# Side-chain recognition between a minibinder and SecB

The starting design was an 80-residue minibinder modelled against SecB, the protein-export chaperone of Pseudomonadota. Every structure and binding effect described here was computed, not measured.

Target sequence: MSEEQGASGEQPVFALERVYVKDVSFESPNVPDVFTWQGQPQVNVELGTQGRVVSDQGHVESVLTVTVRSTHEDRTVFIAEVQQAGLFRVSGVPDEQLEQLMGINCPTILFPYAREAISNMVTHGGFQQLLLDPVNFQALYEQSRQQQAGEAGEH

Starting design: QRLLYVFAMARPLSPDRILITVRASNDRGQNAEARVVVTRDGGRITPRIESVRLADSAEVAAALRAAVDRLIREAERALQ

Here is the predicted structure of the unmutated complex.
Amino acid sequence: MSEEQGASGEQPVFALERVYVKDVSFESPNVPDVFTWQGQPQVNVELGTQGRVVSDQGHVESVLTVTVRSTHEDRTVFIAEVQQAGLFRVSGVPDEQLEQLMGINCPTILFPYAREAISNMVTHGGFQQLLLDPVNFQALYEQSRQQQAGEAGEH
Amino acid sequence: QRLLYVFAMARPLSPDRILITVRASNDRGQNAEARVVVTRDGGRITPRIESVRLADSAEVAAALRAAVDRLIREAERALQ
Repeated sequence: MSEEQGASGEQPVFALERVYVKDVSFESPNVPDVFTWQGQPQVNVELGTQGRVVSDQGHVESVLTVTVRSTHEDRTVFIAEVQQAGLFRVSGVPDEQLEQLMGINCPTILFPYAREAISNMVTHGGFQQLLLDPVNFQALYEQSRQQQAGEAGEH
Repeated sequence: QRLLYVFAMARPLSPDRILITVRASNDRGQNAEARVVVTRDGGRITPRIESVRLADSAEVAAALRAAVDRLIREAERALQ
């Protein structure tokens, strides 16, 4: 039997096989005093995505790390973090497309799970529910790739 | 809500070479990028920076450096 050929001779594969959490952490070092503080805290969100080859059969682990820091007047209200992972099968794609899958599609798929984990931790910490804003990973990925439009780029 | 984004990927180029790409950005359009190749040659493992572009933002630069350092250490372990 001949092997199947895709666009360049191979059939591409991109499939999610498993969703799991690798780590969660929550800390609120100023409880219970923090519950008496007045005013709105500031929420800072850091998103990190990391891919790792797991097998020679096309298995890749994608980990979306979401770290949320809530602060009030330079004092920590809480820090919540989740390492949200997915096991994907990826084959038959060019390098440029693989990078896009890892930077856009995988974190997009994983984000709702991470949002839920963050929300649950914050609520269990005794704070008002925190629902992370939607994230456009395509826009973030494309923005991260652009060189600054410098003066040299204007001719 | 203030947002900081870091994308990092480690990809084997060969059994003895790993390419690390890291990009970082914030919600103000500032970004930075680094590419590093970690190579095993005999018993010696050497990271070499192929390119780096820094934004004029301390937070973005710090996030980039932290991710690069972490991925280099992981690549060195993988090549041992």

The binder's first strand and the loop before it lay alongside a SecB strand, making backbone hydrogen bonds with target residues Val43, Val45, Leu47 and Thr49. Side chains from the binder strand reached toward the SecB helices bearing Glu99, Met102, Leu140 and Tyr141, while the binder's helix met SecB Gln50. Each mutant was made from the current lead, initially this design, and compared with it.

## Arginine 23 to glycine

Binder Arg23, on the second strand, formed a salt bridge with SecB Glu99 and lay against Ser144 and Arg145. The glycine mutant was predicted to bind more weakly and was set aside. It could not be placed reliably on the target; the lost charge pair or a more flexible strand may have been responsible.

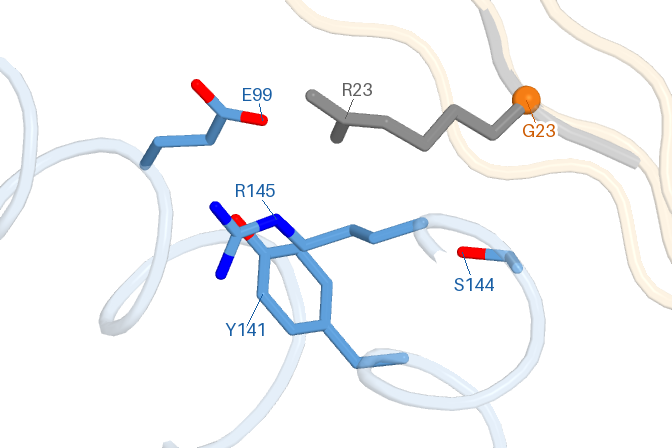
Arginine 23 (gray) to glycine (orange), overlaid on the earlier pose, with SecB Glu99, Tyr141 and Arg145 in blue. Throughout, dashed lines are the polar contacts of just the one model drawn; a bond that most other predictions lack is treated as absent in the text.

## Valine 6 to serine

Serine replaced binder Val6, whose backbone paired with SecB Leu47 and Thr49. Predicted binding weakened, so valine stayed. No dependable pose emerged, but valine's branched side chain favors an extended backbone, and serine may have supported the pairing less well.

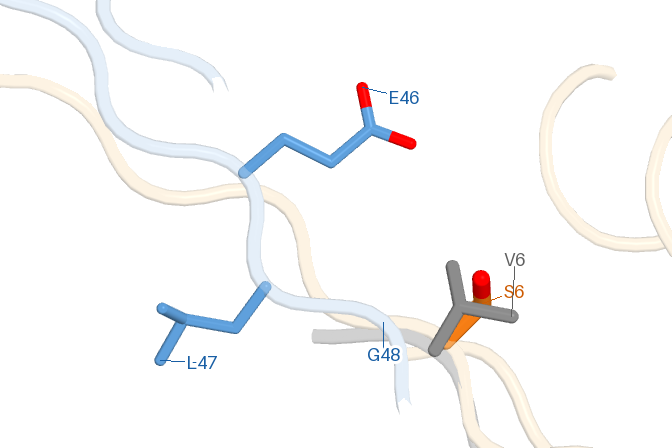
Valine 6 to serine, overlaid on the earlier pose beside SecB Glu46, Leu47 and Gly48.

## Methionine 9 to phenylalanine

Binder Met9, resting against SecB Glu99 and Met102 from the first strand, became phenylalanine. This mutant was predicted to bind far more tightly and became the current lead. The ring kept both contacts and also reached SecB Gly51, Val53 and Leu98, probably filling a largely nonpolar space between strand and helix. Elsewhere, binder Arg53 gained a hydrogen bond to the backbone of SecB Ser144, and binder Asn26 lost one to SecB Gln143.

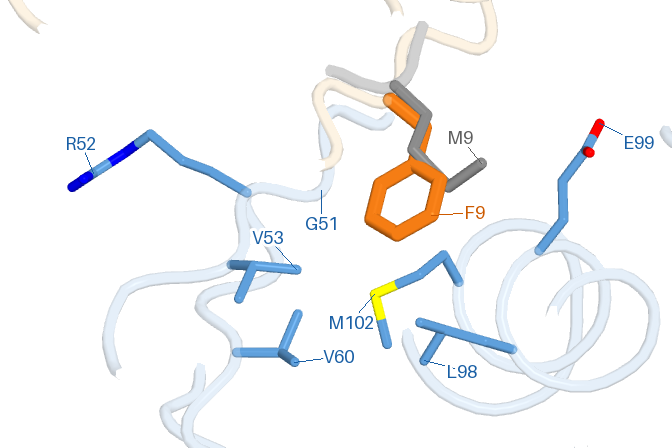
Methionine 9 to phenylalanine, among SecB Gly51, Val53, Leu98, Glu99 and Met102.

## Arginine 70 to glutamate

Glutamate reversed the charge of Arg70, a binder helix residue hydrogen-bonded to SecB Gln50. Predicted binding was about the same, and the lead stood. Glutamate made no lasting target contact, suggesting that the original bond contributed little.

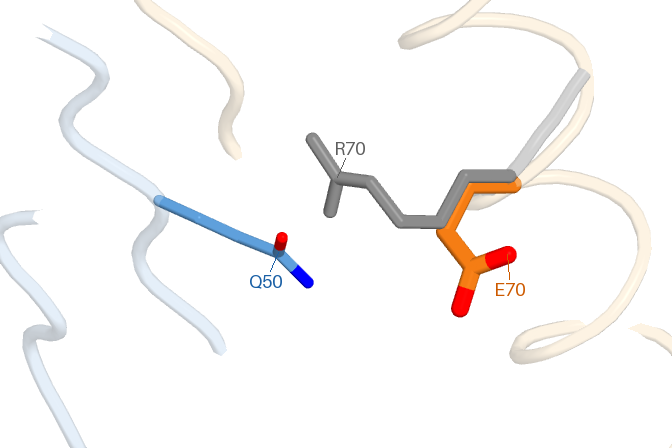
Arginine 70 to glutamate, near SecB Gln50.

## Tyrosine 5 to phenylalanine

In the current lead, Tyr5 of the first strand touched SecB Thr49, Phe137, Leu140 and Ser144. Changing it to phenylalanine made no appreciable difference to predicted binding, and tyrosine was retained. The same contacts persisted, so the hydroxyl appeared dispensable.

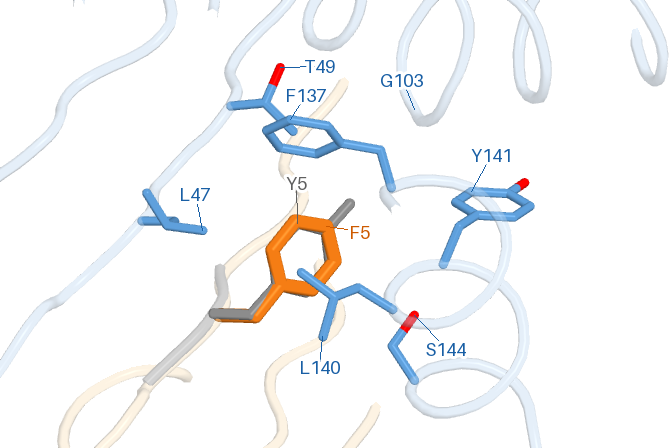
Tyrosine 5 to phenylalanine, with SecB Thr49, Phe137, Leu140 and Ser144.

## Alanine 8 to asparagine

Binder Ala8 paired through its backbone with SecB Thr49 and Gly51 and touched Gln50. With asparagine there, the design was predicted to bind more weakly and was dropped. The old contacts survived and new ones appeared, including another hydrogen bond to the target's Thr49 backbone and a salt bridge from binder Arg35 to SecB Glu99. These do not explain the loss, which might reflect asparagine's low strand propensity or the cost of stripping water from its amide.

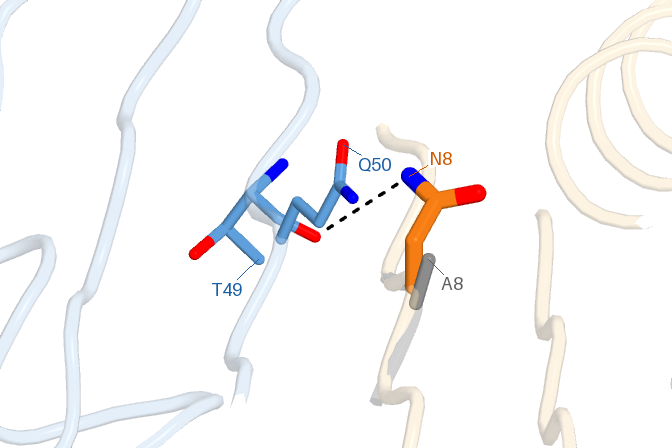
Alanine 8 to asparagine, beside SecB Thr49 and Gln50.

## Proline 12 to isoleucine

Isoleucine replaced binder Pro12, which met SecB Val53 at the far end of the first strand. The mutant was predicted to bind far more weakly, and proline stayed. Its placement on SecB was uncertain. Proline's ring restricts the backbone and may have shaped the adjoining turn in a way that another nonpolar residue could not.

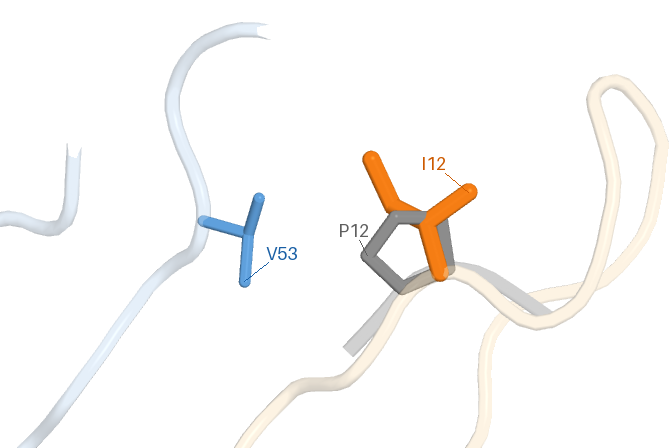
Proline 12 to isoleucine, overlaid on the earlier pose beside SecB Val53.

## Leucine 3 to valine

Binder Leu3, lying against SecB Val45, Leu47 and Leu140, was shortened to valine. Computed binding hardly moved, leaving the lead in place. Valine only grazed the first two of these residues, while binder Tyr5 gained contact with SecB Tyr141. Close packing at position 3 seemed not to be essential.

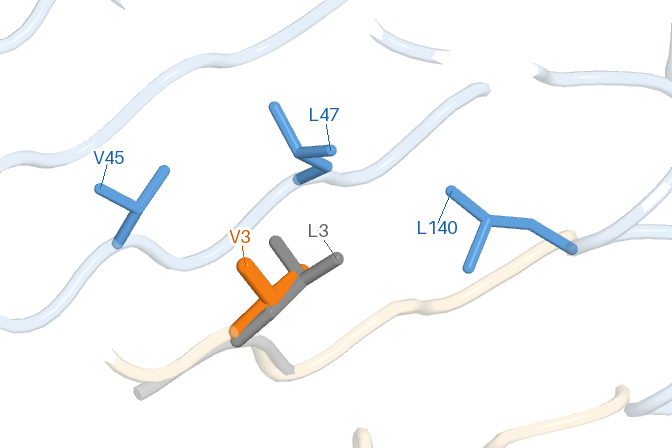
Leucine 3 to valine, with SecB Val45, Leu47 and Leu140.

## Phenylalanine 7 to tyrosine

Binder Phe7 sat midway along the first strand, among SecB Thr49, Glu99, Met102, Gly103 and Tyr141. Mutation to tyrosine weakened predicted binding sharply and was not kept. The binder adopted a different pose, with the new ring against SecB Leu47, Val135 and Leu140. The original site probably could not accommodate a hydroxyl, which needs both room and a hydrogen-bond partner when buried.

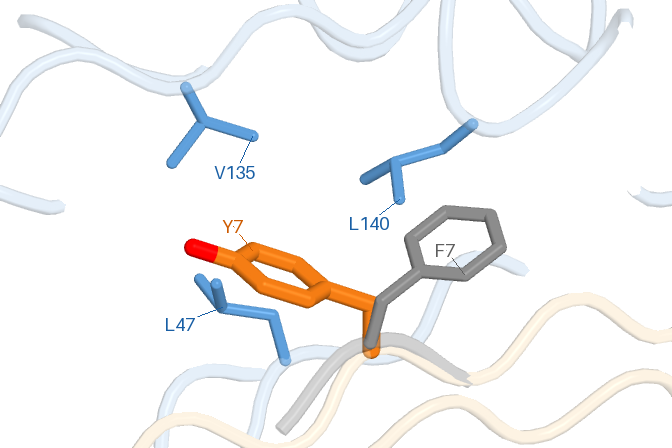
Phenylalanine 7 to tyrosine, with the old binder overlaid on the new pose near SecB Leu47, Val135 and Leu140.

## Arginine 28 to lysine

Lysine replaced Arg28, a binder loop residue without persistent target contact. The two designs were predicted to bind about equally, and the lead was unchanged. Lysine likewise found no stable partner on SecB, which probably accounts for the indifference.

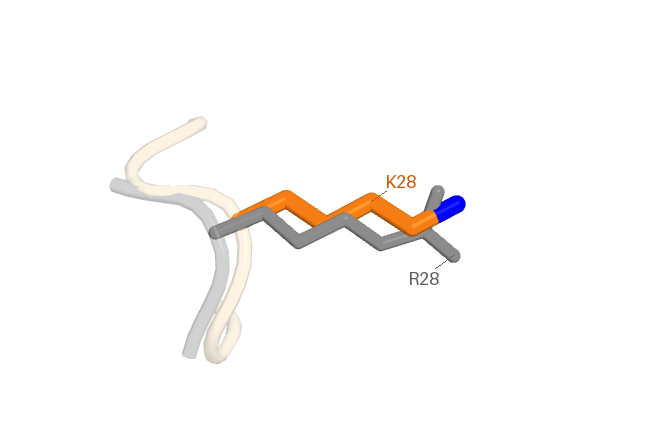
Arginine 28 to lysine, with no SecB residue close enough to show.

## Arginine 23 to tyrosine

Binder Arg23, still paired with SecB Glu99 and close to the positively charged Arg145, was changed to tyrosine. Weaker binding was predicted, so arginine remained. Tyrosine hydrogen-bonded to SecB Glu99 and touched Tyr141, Ser144 and Arg145; among other shifts, binder Arg53 lost its bond to the target backbone. Since glycine also fared worse here, the salt bridge seemed worth more than relief from the neighboring like charge.

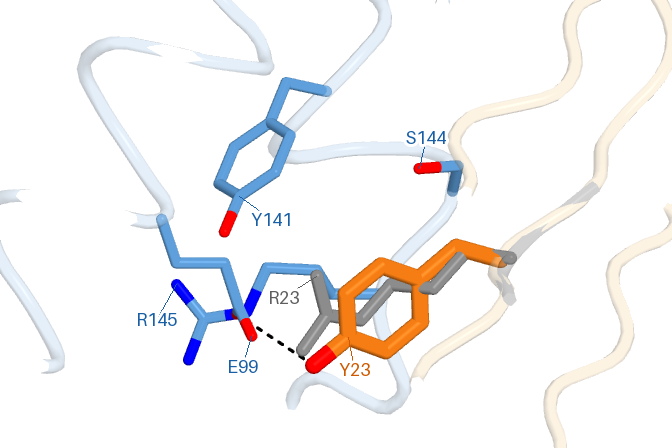
Arginine 23 to tyrosine, with SecB Glu99, Tyr141, Ser144 and Arg145.

## Glutamine 1 to serine

The binder's N-terminal Gln1, which only brushed SecB Val43 and Asp133, became serine. The mutant was predicted to bind more tightly and took over as the current lead, carrying Phe9 with it. Serine lightly touched SecB Asn44, and binder Tyr5 lost contact with SecB Phe137. These small shifts offer no clear explanation for the gain.

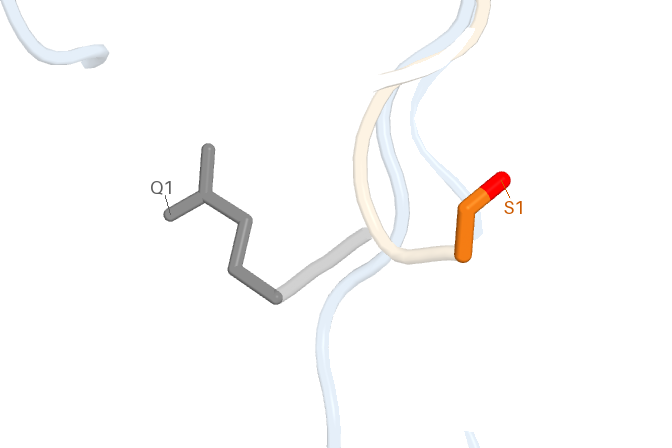
Glutamine 1 to serine, with the old binder overlaid on the new pose and no SecB residue near enough to draw.

## Alanine 63 to leucine

Leucine replaced Ala63, a binder helix residue that had no sustained contact with SecB. Predicted binding tightened, and Leu63 joined Ser1 and Phe9 in the current lead. Leucine made only glancing contact with SecB Glu46, so the benefit may have come from a better-packed binder, though the contacts do not establish this.

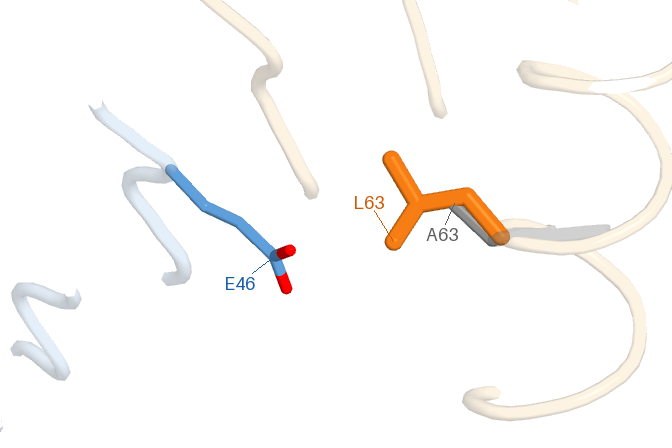
Alanine 63 to leucine, near SecB Glu46.

## Arginine 53 to threonine

Binder Arg53, on the fourth strand, hydrogen-bonded to the backbone of SecB Ser144 and leaned on Gln147. The threonine mutant was predicted to bind about as tightly and was not adopted. Threonine held neither contact, implying that these peripheral interactions added little.

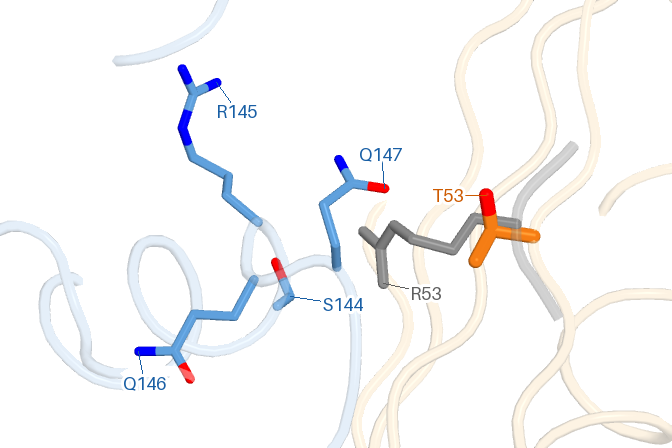
Arginine 53 to threonine, beside SecB Ser144 through Gln147.

## Phenylalanine 7 to arginine

Arginine replaced binder Phe7 in its site among SecB Thr49, Glu99, Met102, Gly103 and Tyr141. This design was predicted to bind much more weakly and was discarded. Arginine formed a salt bridge with SecB Glu99 and a hydrogen bond with Ser144, but gave up Thr49, Met102 and Gly103 and approached the like-charged Arg145. Binder Phe9 also lost some packing. As with tyrosine, polar groups seemed a poor exchange for a snug nonpolar ring.

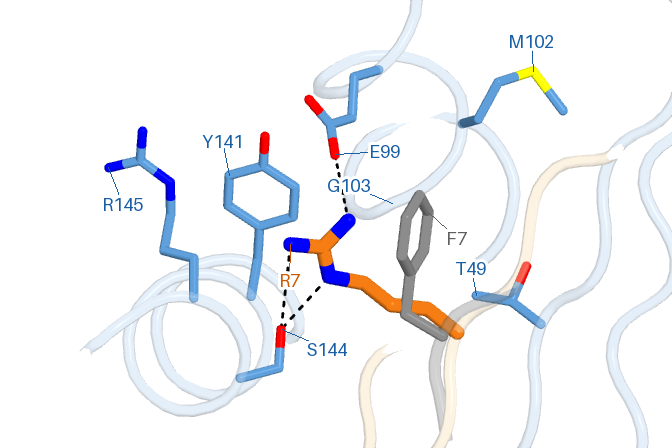
Phenylalanine 7 to arginine, among SecB Glu99, Met102, Tyr141, Ser144 and Arg145.

## Tyrosine 5 to tryptophan

Binder Tyr5, now against SecB Leu140, Tyr141 and Ser144, was enlarged to tryptophan. The prediction was for weaker binding, and the lead held. The indole added contact with SecB Leu47 and further contacts formed elsewhere, but binder Asn31 lost its hydrogen bond to the backbone of SecB Gln146. Given that phenylalanine was tolerated, the extra bulk may have disturbed the surrounding fit.

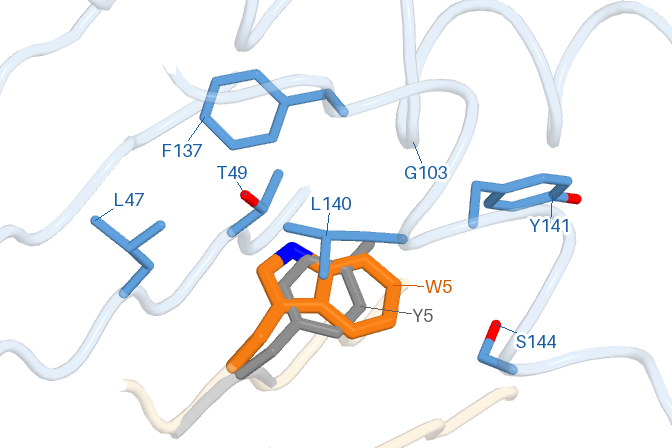
Tyrosine 5 to tryptophan, with SecB Leu47, Leu140, Tyr141 and Ser144.

## Arginine 2 to tryptophan

Binder Arg2, in the N-terminal loop, shared a backbone hydrogen bond with SecB Val45. Tryptophan left predicted binding essentially unchanged and was not carried forward. The bond persisted, presumably because it involved no side-chain atoms.

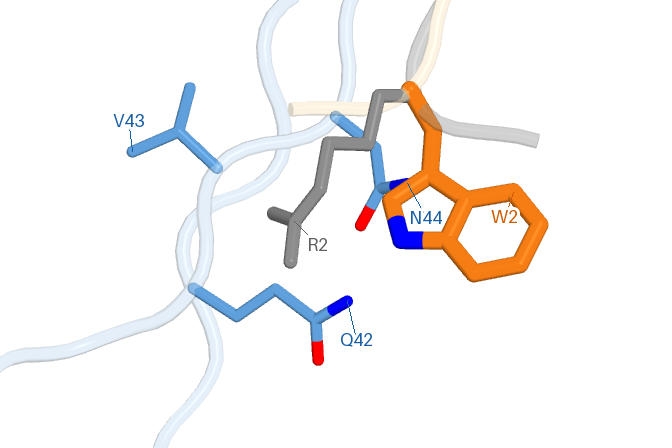
Arginine 2 to tryptophan, near SecB Gln42, Val43 and Asn44.

## Arginine 2 to histidine

The same binder arginine, paired with SecB Val45, was changed to histidine. Modelled binding was comparable, so the lead stayed. Histidine preserved the pairing, touched SecB Gln42 and hydrogen-bonded to Asn44, perhaps merely replacing equally good interactions with water.

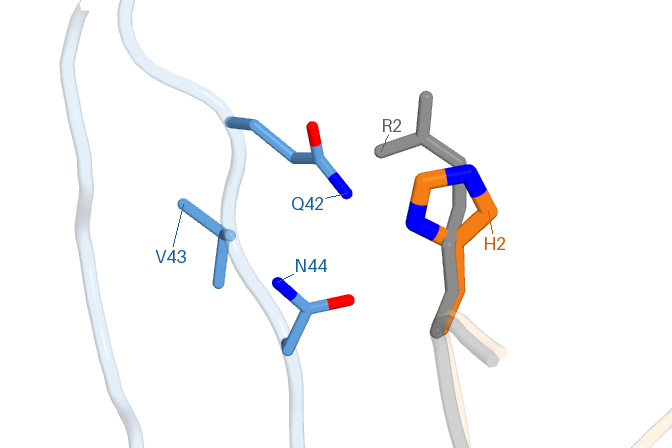
Arginine 2 to histidine, beside SecB Gln42, Val43 and Asn44.

## Arginine 2 to threonine

Threonine put a small, branched side chain in place of binder Arg2, opposite SecB Val45. The mutant was predicted to bind much like the lead, which was retained. The backbone bond again survived, consistent with a position that acted mainly through its main chain.

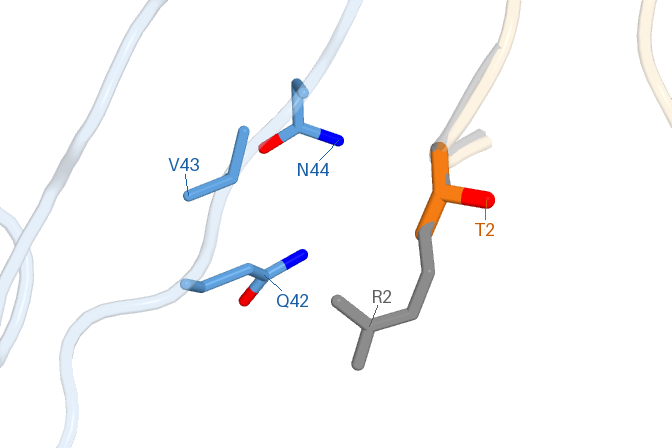
Arginine 2 to threonine, with SecB Gln42, Val43 and Asn44.

## The final design and what SecB asks of a binder

The best design of the series combined glutamine 1 to serine, methionine 9 to phenylalanine and alanine 63 to leucine. It was predicted to bind far more tightly than the start, with a confidently modelled interface.

Final design: SRLLYVFAFARPLSPDRILITVRASNDRGQNAEARVVVTRDGGRITPRIESVRLADSAEVAALLRAAVDRLIREAERALQ

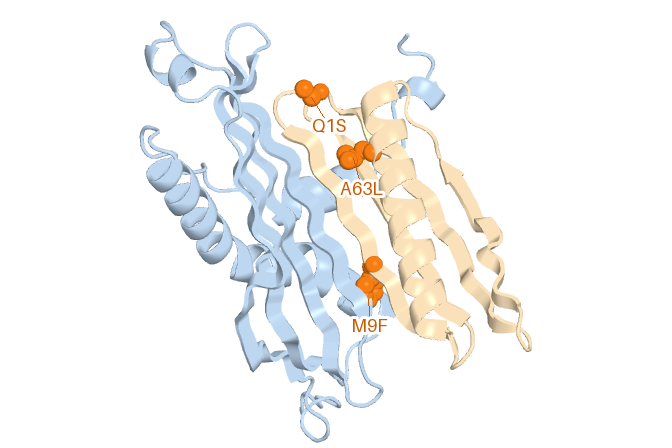
The final complex, with SecB in pale blue, the binder in pale orange and side chains differing from the start as orange spheres.

The predictions favored a binder strand paired with SecB from Val45 to Val53, presenting phenylalanines at binder positions 7 and 9 toward the target helix around Glu99 and Met102. Along that binder strand, they favored a single aromatic ring at position 5, valine at 6, alanine at 8 and proline at 12. Arginine at binder position 23 complemented SecB Glu99. Serine at binder position 1 and leucine at 63 helped for less evident reasons, whereas positions 2, 3, 28, 53 and 70 tolerated the substitutions tried.

The binder changes to avoid, by these predictions, were a hydroxyl or positive charge at position 7, extra bulk at 5, polar replacements at 6 and 8, and loss of Pro12 or Arg23. Added hydrogen bonds were no guarantee of tighter predicted binding; the largest gain came with broader nonpolar packing beside the paired strands.